# Reading a nanobody's interface with the toxin RelE

The starting design is a nanobody modelled against the bacterial addiction module toxin RelE, with its CDR3 loop lying along a target strand and against a neighbouring helix. All structures and substitution effects described here are computed, not measured.

Target sequence: MPTSYKFLITKRAKQDLDKLPVTIRKRIRDKLQFFIANDEPLHFAEKLKERKEGDYRFRIGAYRIVVIVEEKIIYIVRVQHRREVYRK

Starting nanobody: QVQLVESGGGLVQAGGSLRLSCGASGTSVSDIFVGWYRQASGKQRELVASISPSGNTDYADSVKGRFTISRDNAKNTVYLQMNSLKPEDTAVYYCKALKWDYLILDSYWGQGTQVTVSS

Predicted complex (target, then binder):
Amino acid sequence: MPTSYKFLITKRAKQDLDKLPVTIRKRIRDKLQFFIANDEPLHFAEKLKERKEGDYRFRIGAYRIVVIVEEKIIYIVRVQHRREVYRK
Amino acid sequence: QVQLVESGGGLVQAGGSLRLSCGASGTSVSDIFVGWYRQASGKQRELVASISPSGNTDYADSVKGRFTISRDNAKNTVYLQMNSLKPEDTAVYYCKALKWDYLILDSYWGQGTQVTVSS
């Protein structure tokens, strides 16, 4: 039986998601299913050069999903609107 | 906890039809994403058809118009109707389920069923 990736939403990312409308949360969760339906879901992600915030970033519409990857677990650590990424 | 069992594979002549079944236990098929995947000998596994919890379907270009994915909630089973079969469709076919368990999106595989299409 092939080993598959899983996504795990961290507490911080859950707080990010809880601020979003239900329809956006559903769209994000549905798109995460689409990514992991692929055997290599990280092909949909951009590798981050500065590892301060995470290893990879997925794009879902106007949102960025920052992840850290350990073995076959993709930890979602932040969910940010693209314009909010630059407020710091 | 989620278990998937494929059945319906076999040997069939080109131009023929088969229906594959993916019986689920430990979840309702209406709550999960289910995909049918195939892997021919020496090749990478590919997704051929999928059905979302909301009922949206998608197909690989190579099977579009010939394969139909469907769901029977009463039997807790997802089907792949394969028509106009070609030798190129020869592969082991697997079903895979994706289920959100609170904050975890996890996946579950069936054991696979062989489909062999002779010319």

Numbering is sequential along each chain and follows no antibody scheme. The binder's Leu103 and Leu105 form backbone hydrogen bonds with the target strand at Ile9 and Phe7. Binder Phe33, Leu98 and Trp100 cover the target helix from Arg29 to Ala37. Each round modifies the parent, meaning the best design so far.

## Round 1

Binder Phe33 in CDR1 rests on target Ala37, and Asp106 in CDR3 forms a salt bridge with target Lys6. What do F33K and D106W do together?

Prediction: Computed binding goes down sharply, and no reliable pose emerges. Losing the aromatic contact, the charge pair or both could be responsible.

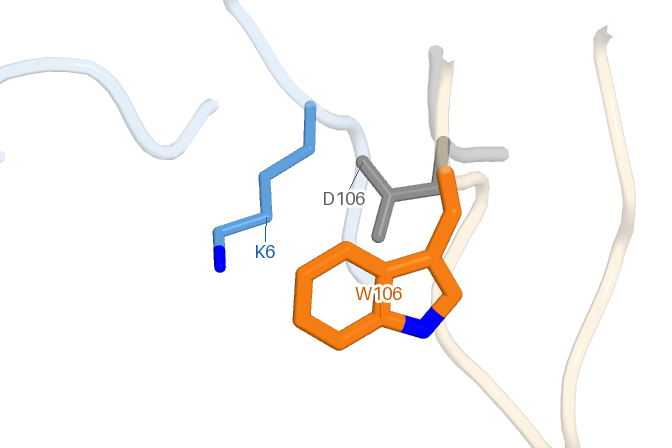
D106W beside target Lys6, with the old side chain gray, the new one orange and target residues blue. Dashes in these pictures mark polar contacts in a single prediction; the text follows the consensus of the predictions, so the two can differ.

## Round 2

Binder Asp58 in CDR2 has no steady target contact, while Ile104 in CDR3 touches target Leu8. How does D58H with I104E fare?

Prediction: The pair is predicted to improve binding and becomes the parent. His58 meets target Phe34, and Glu104 keeps the Leu8 contact while forming a salt bridge with target Lys6. Binder Leu98 and Trp100 also gain hydrogen bonds to the helix. Either substitution could contribute.

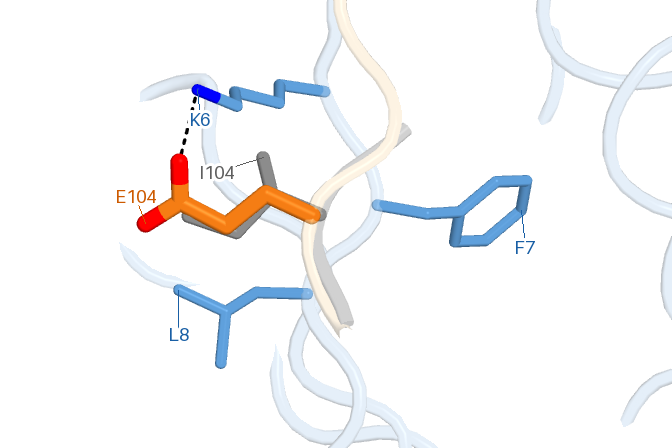
I104E with target Lys6, Phe7 and Leu8.

## Round 3

Binder Phe33 now lies against target Gln33, Phe34 and Ala37, and Ser54 in CDR2 hydrogen-bonds to target Asp30. What follows from F33L and S54R?

Prediction: This is expected to be a much weaker binder, with no dependable placement. Leucine may cover the helix less well than a ring, or arginine may crowd it.

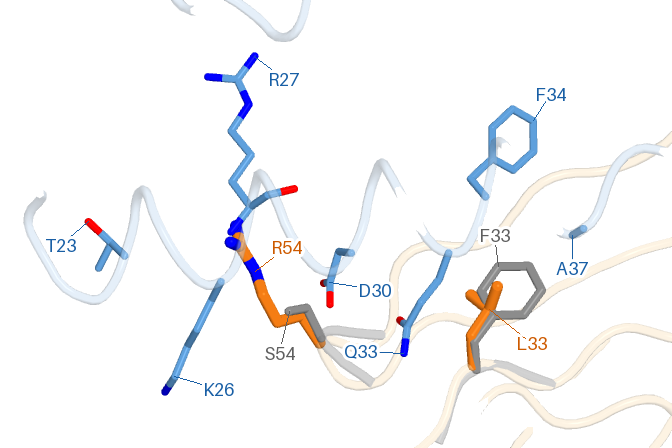
F33L and S54R overlaid on the parent's pose, near target Asp30, Gln33, Phe34 and Ala37.

## Round 4

Binder Asp106 still pairs with target Lys6. What happens when D106N removes its charge?

Prediction: Computed binding goes up, and the substitution is kept. Asn106 hydrogen-bonds to Lys6. Since binder Glu104 already pairs with that lysine, a neutral partner may avoid repulsion between neighbouring acids.

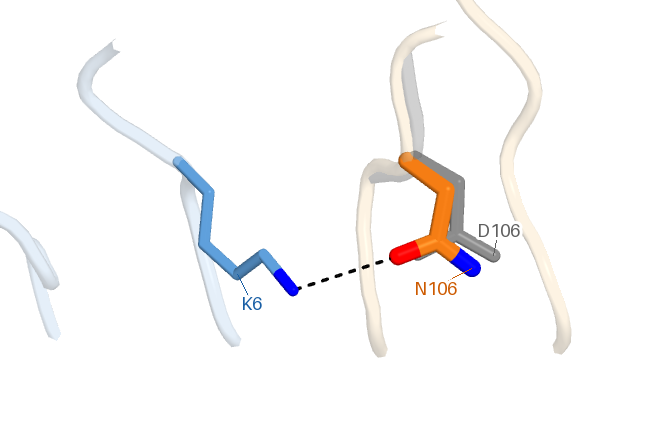
D106N next to target Lys6.

## Round 5

In CDR3, Tyr102 touches target Lys14 and bonds through its backbone to Arg29. Binder Leu105 nestles among target Phe7, Gln33 and Ile36. What do Y102G and L105D bring?

Prediction: They are predicted to be very damaging. Gly102 only grazes the target. Asp105 hydrogen-bonds to Gln33 but loses leucine's packing and the backbone bond to Phe7, suggesting that charge suits this largely nonpolar patch poorly.

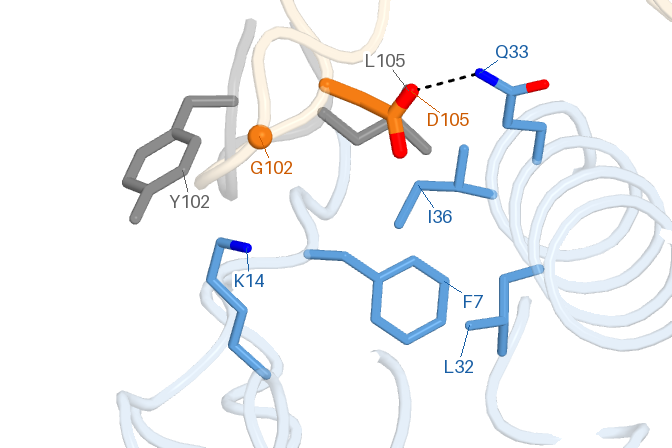
L105D and Y102G with target Phe7, Lys14, Gln33 and Ile36.

## Round 6

Binder Gly55 in CDR2 has no regular partner, whereas Leu105 contacts both strand and helix. How does G55L with L105D compare with the parent?

Prediction: Computed binding drops steeply, leaving the pose uncertain. L105D, shared with the previous round, is the likelier cause, though neither pair isolates it.

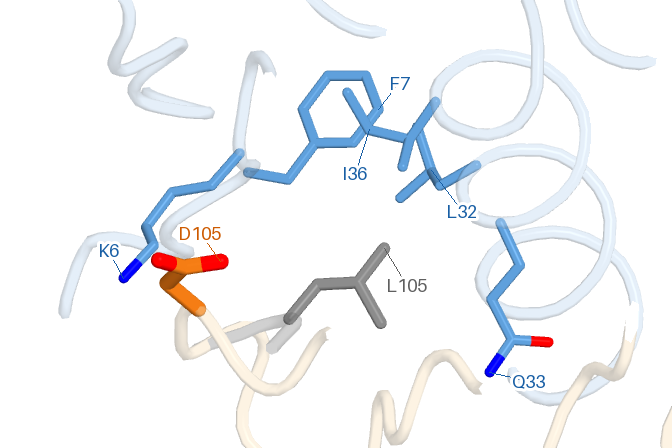
L105D overlaid on the parent's pose, near target Phe7, Gln33 and Ile36.

## Round 7

What does L105D do alone, replacing the leucine that touches target Phe7, Gln33 and Ile36?

Prediction: It is predicted to impair binding severely, with no convincing pose. This substitution suffices, probably because burying aspartate strips away its water without supplying an opposite charge.

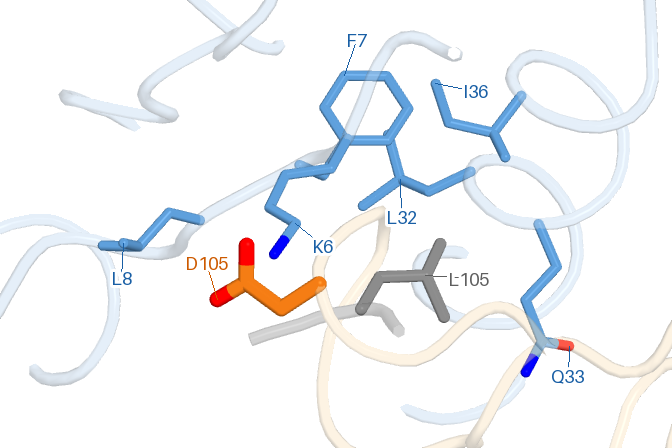
L105D placed on the parent's pose, beside target Phe7, Leu32, Gln33 and Ile36.

## Round 8

Binder Pro53 in CDR2 touches target Gln33, and Asp101 in CDR3 has no lasting contact. What is the effect of P53A with D101E?

Prediction: The pair is predicted to be advantageous and is carried forward. Neither new residue steadily touches the target, so the contacts do not explain the gain.

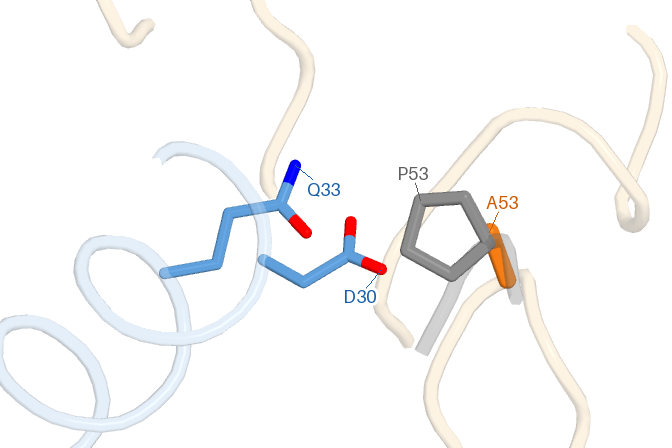
P53A near target Asp30 and Gln33.

## Round 9

Binder Leu103 lies against target Ile9 and Lys14, and Leu105 against Phe7, Gln33 and Ile36. How do L103Q and L105I fare?

Prediction: The variant is expected to be a weaker binder. Both backbone bonds to the strand disappear, Ile105 no longer reaches Phe7, and binder Tyr102 leaves Lys14. Isoleucine's branching near the backbone or glutamine's polarity may disturb the strand pairing.

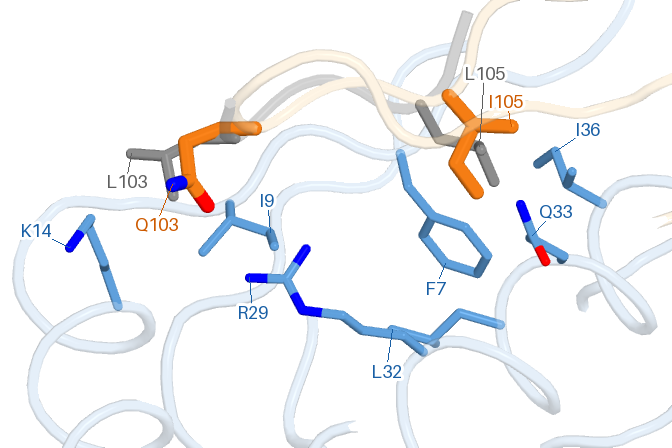
L105I and L103Q with target Phe7, Ile9, Lys14 and Ile36.

## Round 10

Binder Phe33 covers target Gln33, Phe34 and Ala37, while Glu104 contacts target Lys6 and Leu8. What comes of F33A with E104Y?

Prediction: Computed binding goes far down. Ala33 reaches only Gln33, Tyr104 only Leu8, and binder Asn106 loses its bond to Lys6. Reduced helix coverage and the missing salt bridge plausibly both matter.

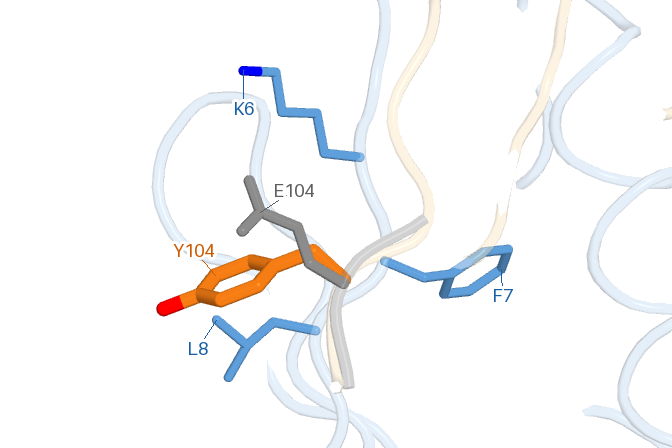
E104Y beside target Lys6, Phe7 and Leu8.

## Round 11

Binder Trp100 in CDR3 spans target Ile9, Arg29, Leu32 and Gln33, and hydrogen-bonds to Arg29's backbone. What if W100Y is combined with F33N, at the phenylalanine covering the helix?

Prediction: The combination is predicted to impair binding greatly, and the nanobody cannot be placed with confidence. Both side chains shrink, which may leave too little nonpolar surface against the helix.

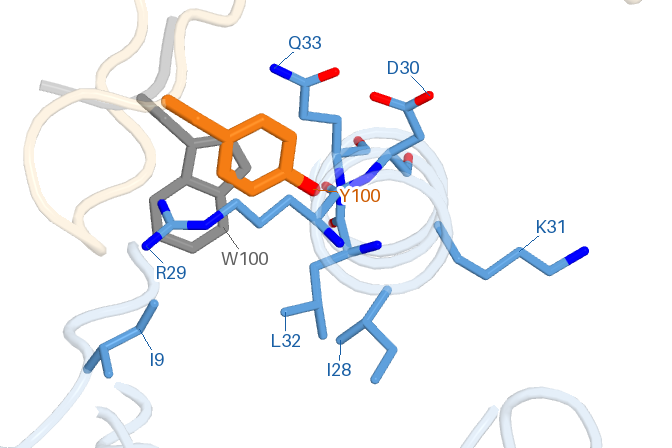
W100Y overlaid on the parent's pose, among target Ile9, Arg29, Leu32 and Gln33.

## Round 12

Binder Leu105 still touches target Phe7, Gln33 and Ile36. How does L105D behave in the parent carrying Ala53 and Glu101?

Prediction: It is again predicted to be highly damaging, with no trustworthy pose. The substitutions elsewhere apparently cannot compensate for losing this leucine.

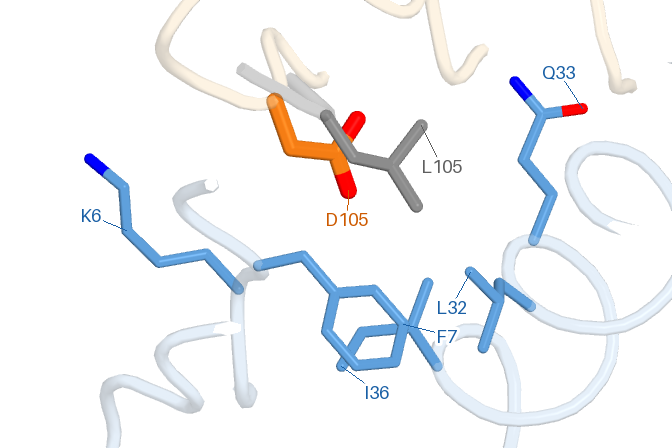
L105D with target Phe7, Gln33 and Ile36.

## Round 13

Binder Ser54 now only brushes target Lys26 and Asp30, while Leu103 contacts target Ile9 and Lys14. What do S54R and L103W do?

Prediction: Computed binding goes down steeply, even though Arg54 forms a salt bridge with Asp30 and Trp103 retains leucine's contacts. Binder Tyr102 loses its contacts with target Lys14 and Arg29, and Glu104 its packing against Lys6, so added bulk may displace CDR3.

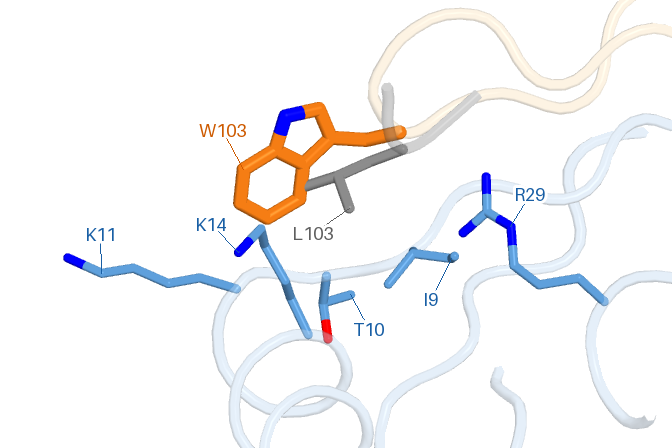
L103W near target Ile9, Lys14 and Arg29.

## Round 14

Binder Tyr102 meets target Lys14 and Arg29, and Leu105 sits between strand and helix. What results from Y102M with L105Y?

Prediction: A far weaker binder is expected, and its pose is unresolved. Tyrosine may be too large for the leucine's site, although losing the ring at 102 could also count.

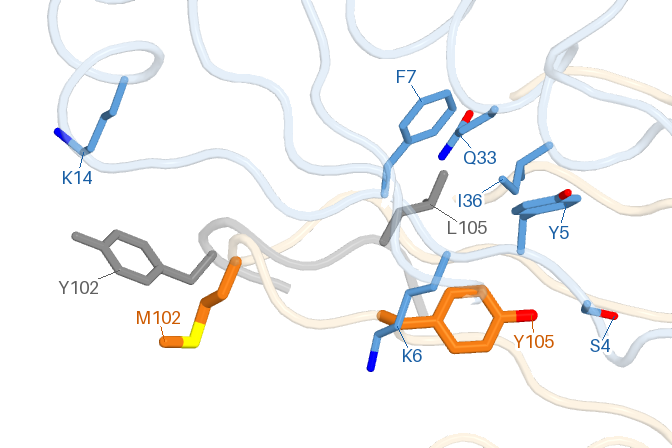
L105Y and Y102M placed on the parent's pose, near target Phe7, Lys14, Gln33 and Ile36.

## Round 15

Binder Glu104 touches target Leu8 and pairs with Lys6. What happens when E104I restores the starting residue?

Prediction: The reversal is predicted to impair binding. Ile104 keeps the Leu8 contact, but the salt bridge goes, as does binder Asn106's bond to Lys6. This single substitution supports a contribution from glutamate itself, probably through its charge.

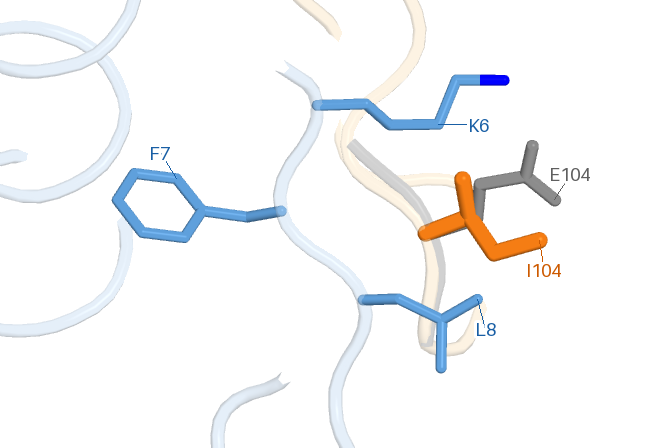
E104I with target Lys6, Phe7 and Leu8.

## Round 16

Binder Gly55 makes no consistent target contact. What does G55L do alone?

Prediction: It is predicted to be tolerated, with little change, and the parent stays. Leu55 also finds no steady partner, consistent with L105D causing the loss in round 6.

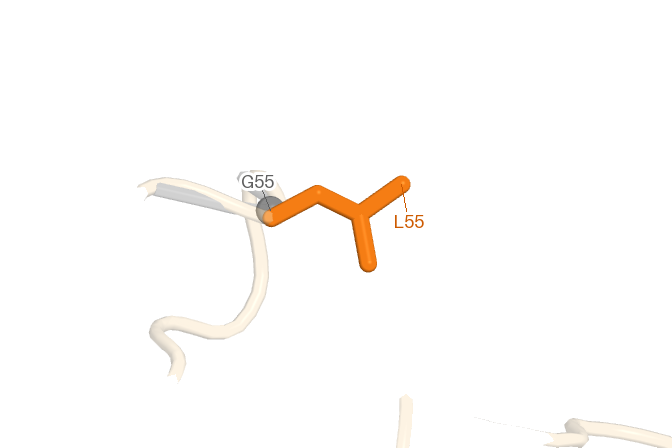
G55L, with no target residue close enough to draw.

## What the predictions favor

The best design comes from round 8 and carries P53A, D58H, D101E, I104E and D106N. It is expected to be a much stronger binder than the start, and its interface is modelled with confidence.

Final nanobody: QVQLVESGGGLVQAGGSLRLSCGASGTSVSDIFVGWYRQASGKQRELVASISASGNTHYADSVKGRFTISRDNAKNTVYLQMNSLKPEDTAVYYCKALKWEYLELNSYWGQGTQVTVSS

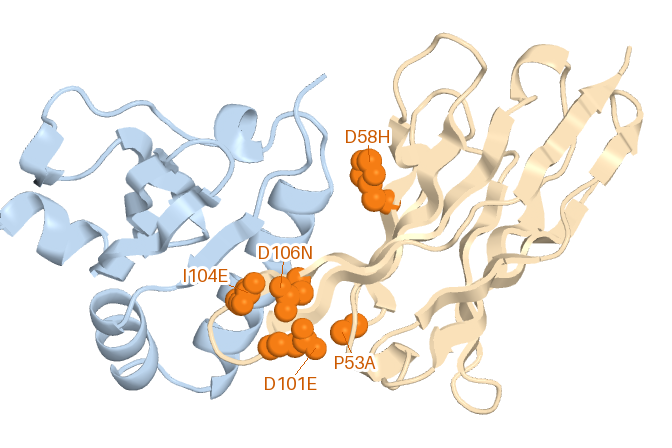
The whole final complex, with the target pale blue, the binder pale orange and side chains that differ from the start as orange spheres.

The predictions favor a CDR3 that pairs with target Phe7 and Ile9 through leucines at 105 and 103. Target Lys6 is best served, among the residues tried, by acidic Glu104 beside neutral, polar Asn106.

Against the helix, they favor broad aromatic or nonpolar side chains at binder Phe33, Leu98 and Trp100, with His58 reaching target Phe34 and Tyr102 resting on target Lys14 nearby. These preferences are less certain because none of those positions was changed alone.

Above all, the predictions argue against aspartate at binder position 105. Paired substitutions also caution against reshaping Leu103 or Leu105, shrinking Phe33, Trp100 or Tyr102, and placing arginine at 54, even when it offers a new salt bridge.